# Side-chain swaps in a nanobody designed against an eL8/eL30/eS12/Gadd45 domain

The target was a ribosomal protein eL8/eL30/eS12/Gadd45 domain-containing protein from Amylolactobacillus.

Target sequence: MIDNKQKVLNLLGLAQKAGKVISGTEMVAHAIQGKTVNLVLLASDSSENTIKEFAFLSDKFQIQLVSTFSSQEISDALGKKRKVVAVQDRGFSRAMLDKLNKECD

Starting nanobody, numbered sequentially along the chain: QVQLVESGGGLVQAGGSLRLSCAASGFISNALIMAWYRQAPGKEREWVAAIFVSDDTAKYADSVKGRFTISRDNAKNTVYLQMNSLKPEDTAVYYCYVNSNRRYWGQGTQVTVSA

Backbone model:
């Protein structure tokens, strides 16, 4: 039986196949500032400075941020080495957050 | 249950100063960011200033840079906003904000700057 964390990673992979995922520190930071993404996944093993930057940006622009997955878990789901990714789709983002029981702030 | 309580708001003439305080009434562990936001009548809430708990690094919105200073008192678990050279445009309800394992908001304190 697939647990909810794995279901989220599977949804991330599907979102990427649908063309709804952007990745990379600069690309995601820019997209947060433009409010063109619905959900950011930040690797739990990111550097302190990266965590601070994305926490600040997500707070300022009111974008949901999840940091429960390691860079290995995110990379495995996408088939590429990634530490910071974002989902540009309300449906995928809602489904992922529901699996995590995430509250909107 | 955690409550953030702002104080220090009020009426002040342009060019004047106010100091806002925000204290947590409960247990907040692992705070990452403490911040101030504001909302003027008819406008969206906007970020004003933030301070990182780990190293006290501060960031400011362009509209307040050089006039406002965010700081914190580690011993009192309190965050402050020193507002100098106030302008009528700074009139708003000011909200305290803490990001930790959750996002916490205060109830707000009114700041009114008269011409």
């Amino acid at each position: 039986m697939i647990d909810n964390k794995q279901k989220v990673l599977n949804l991330l992979g599907l979102a990427q196949k649908a063309g709804k995922v952007i990745s990379g520190t600069e690309m995601v930071a820019h997209a947060i500032q433009g409010k063109t993404v619905n959900l950011v996944l930040l690797a739990s093993d990111s550097s302190e400075n990266t965590i601070k930057e994305f926490a600040f940006l997500s707070d300022k622009f009111q974008i949901q941020l999840v940091s429960t997955f390691s860079s290995q878990e995110i990379s495995d789901a996408l088939g590429k080495k990634r530490k910071v990714v974002a989902v540009q789709d309300r449906g995928f983002s809602r489904a992922m957050l529901d699996k995590l029981n995430k509250e909107c702030d | 249950q955690v409550q953030l309580v702002e104080s220090g708001g009020g009426l002040v003439q342009a060019g004047g100063s106010l100091r806002l305080s925000c204290a947590a009434s409960g247990f907040i562990s692992n705070a990452l960011i403490m911040a101030w936001y504001r909302q003027a009548p008819g406008k969206e809430r906007e970020w004003v200033a933030a301070i990182f708990v780990s190293d006290d690094t501060a960031k400011y919105a362009d509209s307040v840079k050089g006039r406002f200073t965010i700081s914190r008192d580690n011993a009192k678990n309190t965050v402050y906003l020193q507002m100098n050279s106030l302008k009528p445009e700074d009139t708003a309800v000011y909200y305290c904000y803490v990001n930790s394992n959750r996002r916490y908001w205060g109830q707000g304190t009114q700041v009114t700057v008269s011409a």

All structures and binding effects here are computed predictions, and none has been checked by experiment.

## L32W

As a result of L32W in CDR1, much predicted affinity was lost relative to the parent, the best design so far. Leu32 had only grazed the target's Ile51, Lys52 and Ala55. With tryptophan, the binder found no reliable placement, perhaps because the large ring needed more room than this helix allowed.

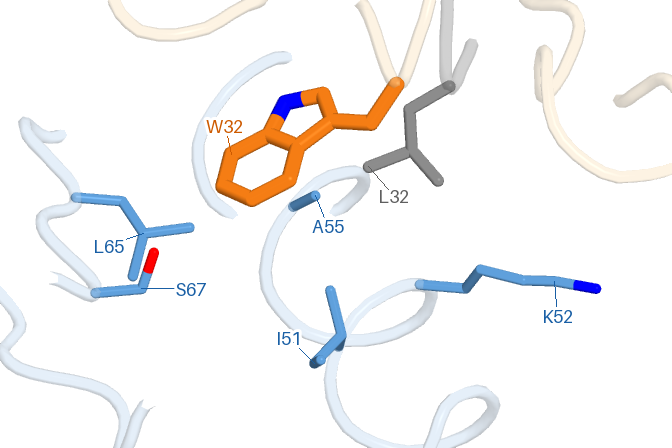
L32W near Ile51, Lys52 and Ala55, with the old side chain gray, the new one orange and target residues blue. Throughout, dashed lines are the polar contacts of just the one model drawn; the text follows the consensus of the predictions, so the two can differ.

## F52M, K59S and R102K

The effect of F52M, K59S and R102K on modeled binding was strongly negative. In CDR2, Phe52 had rested against the target's Lys52 and Phe56, and Lys59 against Phe56, while Arg102 in CDR3 had no steady partner. The variant's position was uncertain. Stripping cover from the target's aromatic ring was a plausible cause, though the swaps could not be separated.

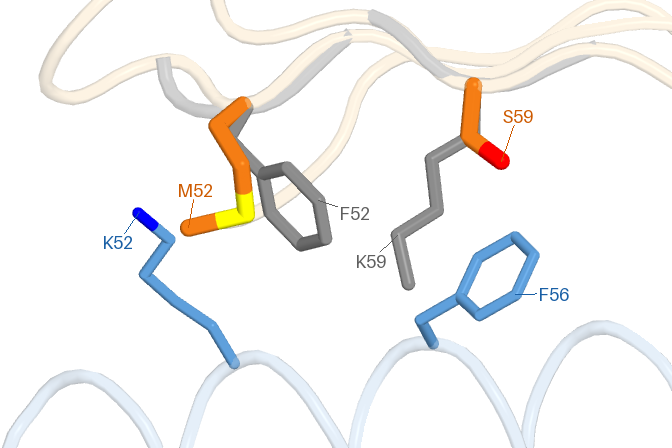
F52M and K59S near the target's Lys52 and Phe56, overlaid on the parent's pose.

## N101L and R103M

With N101L and R103M in CDR3, the variant was predicted to bind tighter than the parent. Asn101 had made no lasting contact, whereas leucine settled against the target's Val66, Leu100 and Cys104. Arg103 had formed a salt bridge with the target's Asp59 and hydrogen bonds to Ser58 and the Ile63 backbone. Methionine instead lay along Gln62 and Gln64.

The whole binder shifted, and its Trp47 replaced Tyr97 and Asn99 as the hydrogen-bond partner of Asp59. The added nonpolar contact may have outweighed the lost polar bonds. This design became the parent.

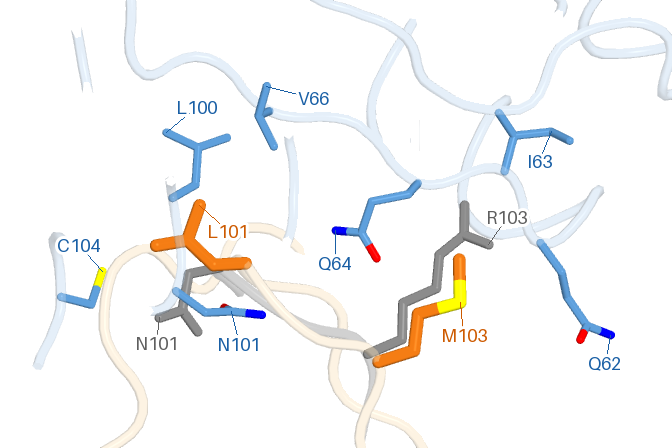
N101L and R103M near Gln62, Gln64, Val66, Leu100 and Cys104, with the old binder overlaid on the new pose.

## I51E and F52H

Swapping in I51E and F52H cost a great deal of predicted affinity. CDR2 position 51 only brushed the target's Phe56, before and after. Phe52, however, had spanned the target's Glu48, Ile51, Lys52, Ala55 and Phe56, and the smaller, more polar histidine kept only Lys52 and Phe56. The binder's Ser54 also lost its hydrogen bond to Glu48. Reduced coverage probably mattered, although the new glutamate could have disturbed the loop too.

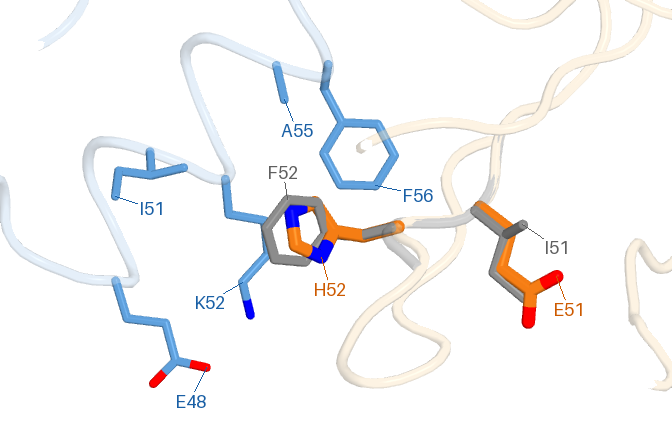
I51E and F52H beside the target's Glu48, Ile51, Lys52, Ala55 and Phe56.

## S29K and I33E

S29K and I33E, both in CDR1, had a large negative effect on computed binding and left no dependable docking geometry. Ser29 had hardly reached the target's Cys104, but Ile33 had sat against Ala55, Phe56 and Asp59. Glutamate there would bring a negative charge to a partly nonpolar patch beside an acid, making it the likelier culprit.

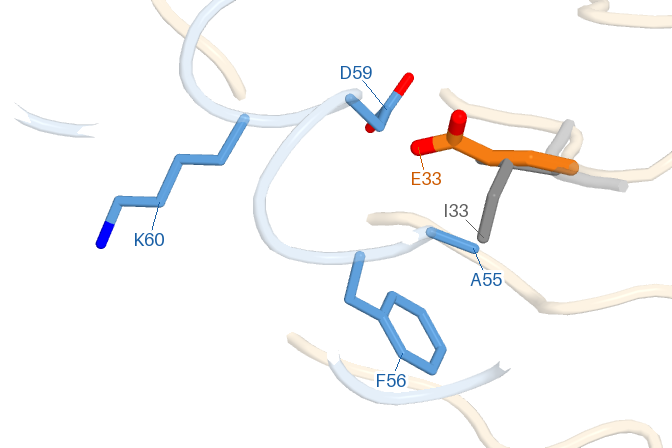
I33E near Ala55, Phe56 and Asp59, overlaid on the parent's pose.

## S29F and L32T

The S29F and L32T variant was predicted to bind far more weakly than the parent, and its placement was unresolved. Ser29 had been marginal, while Leu32 had leaned on the target's Ala55. Threonine may have been too short and polar to replace it, or the phenylalanine may have disrupted CDR1.

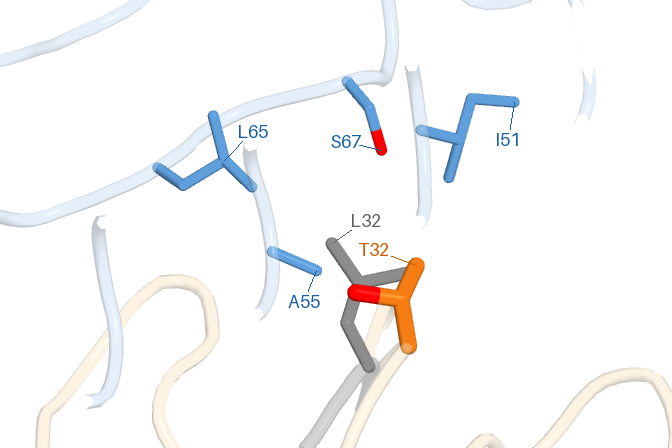
L32T near the target's Ile51 and Ala55.

## T57S

With T57S in CDR2, predicted affinity fell. Serine kept threonine's hydrogen bond to the target's Lys52 but, lacking the methyl group, lost the close fit against Lys52 and Phe56. Framework contacts also rearranged, with the binder's Tyr37 taking over from Trp47 in bonding to Asp59. Either change could have contributed.

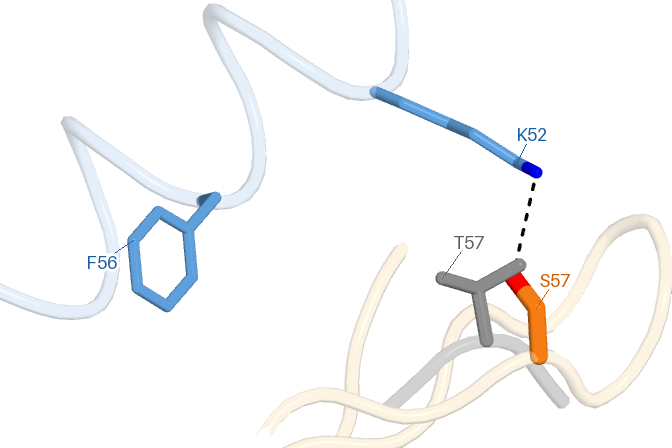
T57S beside the target's Lys52 and Phe56.

## N30S, N99Q and S100H

The combined effect of N30S, N99Q and S100H on predicted binding was positive. In CDR3, Asn99 had only skimmed the target's Ile63 to Leu65 stretch. Glutamine, one carbon longer, hydrogen-bonded to the backbone of Ile63 and Leu65 and lay against Gln64.

His100 gave up serine's backbone hydrogen bond to Gln64 and merely brushed Cys104, while Ser30 in CDR1 lost asparagine's faint touch on that cysteine. Glutamine's reach offered the clearest explanation, though it was not isolated here. All three swaps were carried forward.

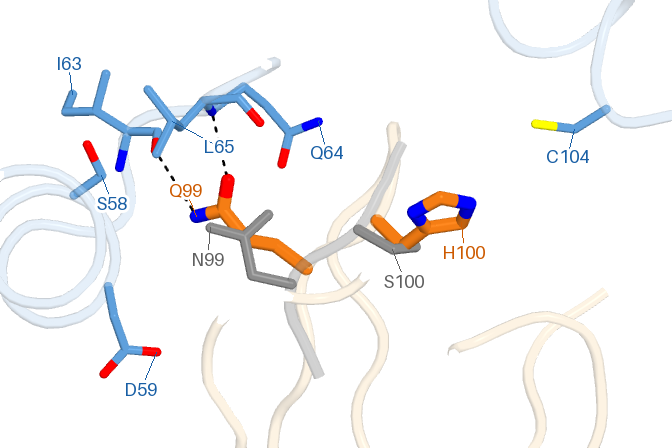
N99Q and S100H near Ile63, Gln64, Leu65 and Cys104.

## T57G, K59E and L101W

Against the new parent, the T57G, K59E and L101W variant was expected to bind much more weakly, and it had no trustworthy pose. The swaps removed Thr57's hydrogen bond to the target's Lys52, reversed a charge beside Phe56, and enlarged the leucine that had fitted against the target's Leu100, Asn101 and Cys104. Any of these could have been responsible.

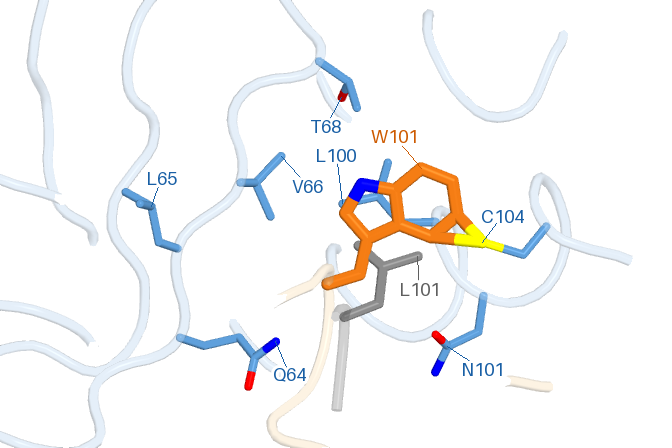
L101W near the target's Val66, Leu100, Asn101 and Cys104.

## A35R

A35R caused a steep loss of predicted affinity. Ala35, at the end of CDR1, had just reached the target's Asp59. Arginine might in principle have formed a salt bridge there, but no well-defined complex emerged, suggesting too little space for such a long side chain.

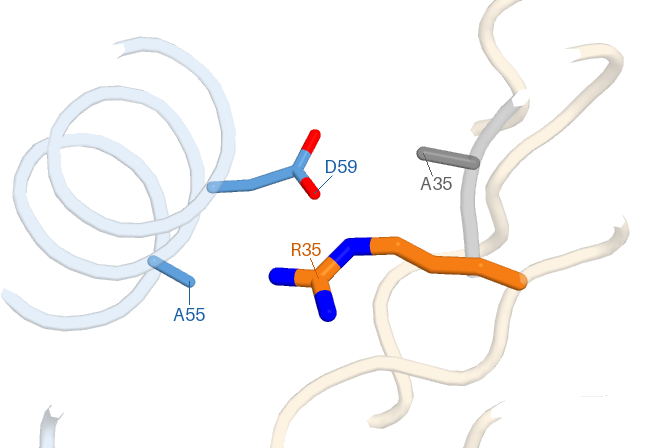
A35R near the target's Ala55 and Asp59.

## T57S on the updated parent

This time, the effect of T57S on modeled binding was about neutral. Serine again kept the hydrogen bond to the target's Lys52 and lost the snug contact with Lys52 and Phe56, but the framework contacts held. The methyl group's value thus seemed to depend on context. The parent kept threonine.

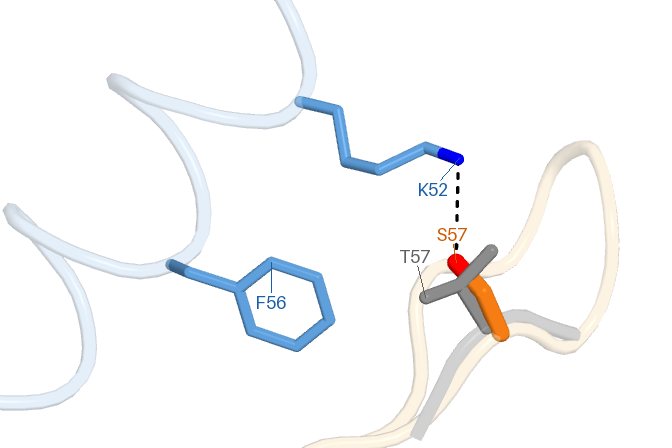
T57S next to the target's Lys52 and Phe56.

## Q99N, L101H and R102G

With Q99N, L101H and R102G in CDR3, the variant was predicted to bind far less tightly than the parent. Asn99 still reached the target's Ile63 backbone and Gln64 but lost the bond to Leu65. His101 traded leucine's nonpolar contacts for a backbone hydrogen bond to the target's Asn101. Gly102, replacing a loosely engaged arginine, bonded to Gln64 through its backbone. These new bonds apparently could not compensate.

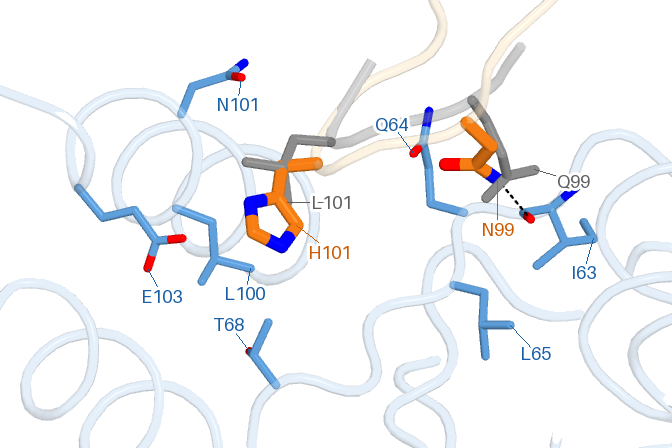
Q99N and L101H near the target's Ile63, Gln64, Leu65, Leu100 and Asn101.

## Q99L

As a result of Q99L alone, predicted affinity dropped sharply and the binder's placement became uncertain. Leucine is roughly glutamine's size, but its side chain cannot hydrogen-bond to the target's Ile63 and Leu65 backbone. The result suggested that this position needed a polar tip.

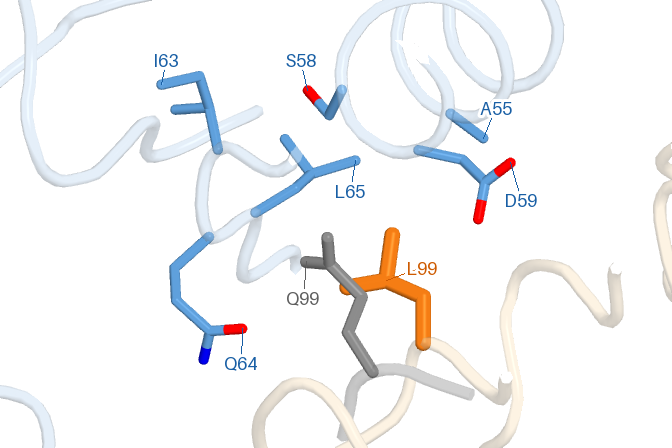
Q99L near Ile63, Gln64 and Leu65, overlaid on the parent's pose.

## L32S and Y97K

L32S and Y97K were strongly negative for computed binding. Ser32 lost leucine's hold on the target's Ile51 and Ala55. At the base of CDR3, Lys97 formed a salt bridge with Asp59, where tyrosine had rested its ring. The binder's Trp47, Gln99 and Leu101 also shed contacts, so the new charge pair came with a looser fit overall.

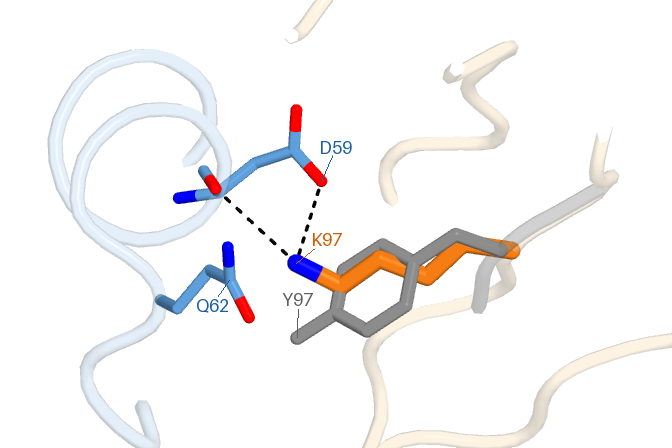
Y97K near the target's Asp59 and Gln62.

## L101N and M103R

Restoring the starting residues with L101N and M103R gave a variant predicted to bind more weakly than the parent. The binder's Asn101 touched Cys104 and made a backbone hydrogen bond to the target's Asn101, but no longer covered Leu100. Arg103 bonded to the Gln62 backbone and gave up methionine's contact with Ile63 and Gln64.

The binder's Tyr37 gained hydrogen bonds to Asp59 and Gln62, while Gln99 lost its bond to Ile63. Again, the nonpolar pair seemed the better match.

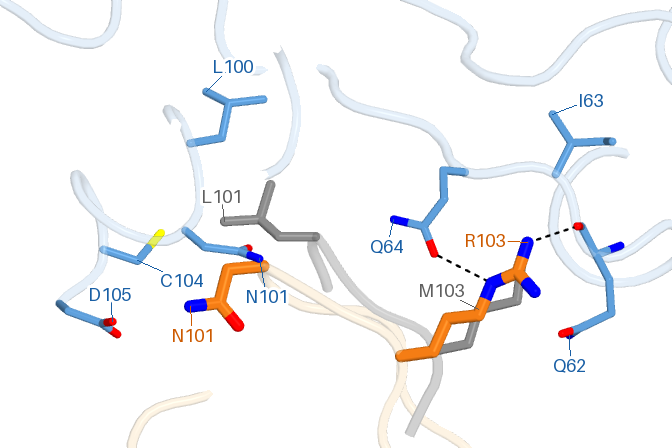
L101N and M103R near Gln62, Ile63, Gln64, Leu100 and Cys104.

## Q99N, L101N and M103R

Combining Q99N with L101N and M103R produced a large loss of predicted affinity. Asn99 bonded to the target's Asp59 instead of the Ile63 and Leu65 backbone. The binder's Asn101 only grazed Gln64 and Leu97, and Arg103 bonded to Gln62 and the Ile63 backbone. Only Q99N separated this design from the previous, milder loss, which supported a real role for glutamine's extra length.

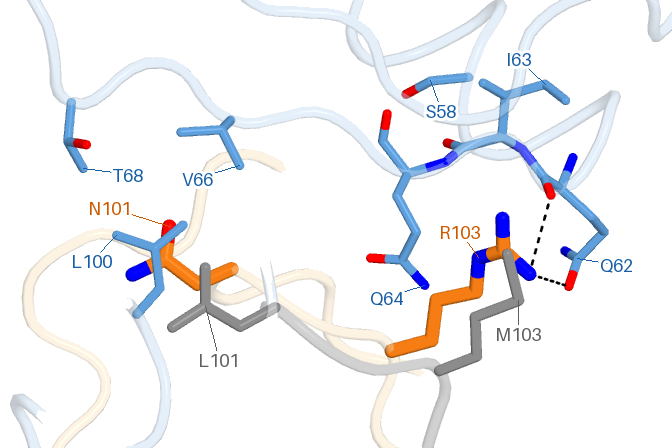
L101N and M103R near Gln62, Ile63, Gln64 and Leu100.

## L101A and R102T

The effect of L101A and R102T on predicted binding was negative. Alanine made only glancing contacts where leucine had fitted against the target's Leu100, Asn101 and Cys104, and the binder's Gln99 lost its bond to Leu65. New hydrogen bonds, from Thr102 to the target's Asn101 and from Tyr37 to Asp59 and Gln62, evidently fell short of replacing them.

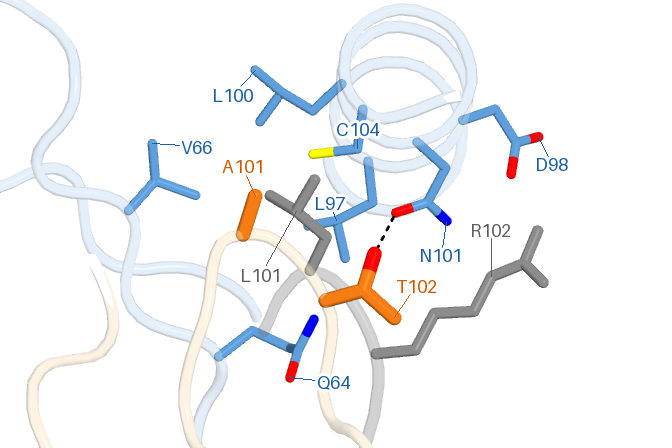
L101A and R102T near the target's Gln64, Leu97, Leu100, Asn101 and Cys104.

## A31V

The A31V variant was predicted to bind tighter than the parent. Neither residue at this CDR1 position made steady contact with the target, and the only change elsewhere was that Gln99 eased away from the target's Gln64. The contacts did not explain the gain, though valine may have steadied the loop. The swap was kept.

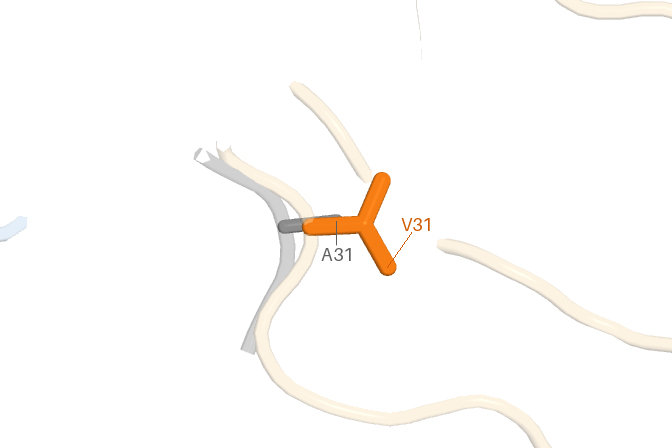
A31V, with no target residue close enough to be drawn.

## A50Y

With A50Y in CDR2, much predicted affinity was lost, and no convincing pose remained. Ala50 had sat directly against the target's Phe56. Tyrosine probably crowded the space that the target's own ring occupied.

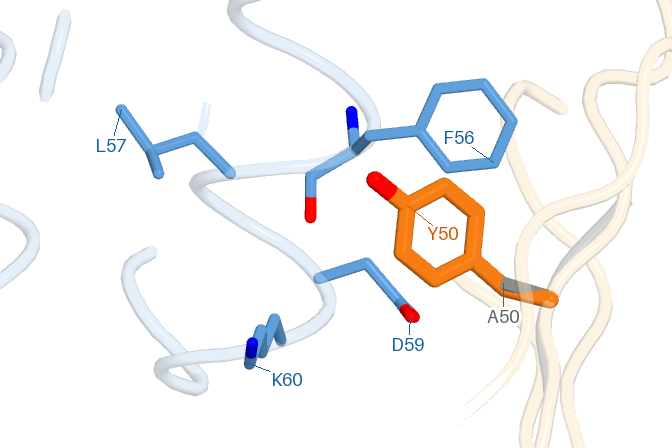
A50Y near Phe56, Asp59 and Lys60, overlaid on the parent's pose.

## The final design

The best design carried N30S, A31V, N99Q, S100H, N101L and R103M. It was predicted to bind far better than the starting nanobody, with a confidently modeled interface.

Final sequence: QVQLVESGGGLVQAGGSLRLSCAASGFISSVLIMAWYRQAPGKEREWVAAIFVSDDTAKYADSVKGRFTISRDNAKNTVYLQMNSLKPEDTAVYYCYVQHLRMYWGQGTQVTVSA

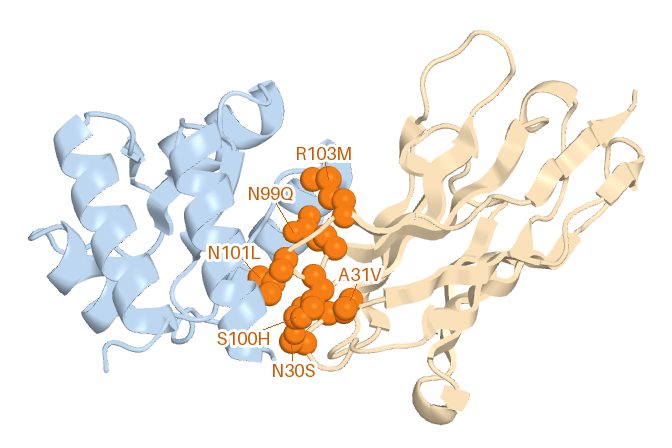
The final complex, with the target pale blue, the binder pale orange and side chains that differ from the start as orange spheres.

## What this target wants from a binder

Along the target helix bearing Ile51, Ala55 and Phe56, the predictions favored close nonpolar cover from the binder's Leu32, Ile33 and Phe52, with small alanines at 35 and 50. The binder's Thr57 and Lys59 also flanked Phe56. Polar contacts edged this patch: Ser54 met the target's Glu48, Asp55 and Thr57 met Lys52, and framework Tyr37 and Trp47 held the region around Asp59 and Lys60.

In CDR3, the models favored glutamine at 99, long and polar enough to bond to the target's Ile63 and Leu65 backbone. They also favored a medium-sized nonpolar pair, Leu101 against the target's Leu100 and Met103 along Gln62 to Gln64. Valine was preferred over alanine at 31, without touching the target.

The predictions argued against bulky replacements at 32, 35 and 50, and against shortening Gln99 or making it nonpolar. Designs that traded snug nonpolar contact for extra hydrogen bonds or a salt bridge also fared worse, although those changes came in combinations and the blame could not be assigned to single swaps.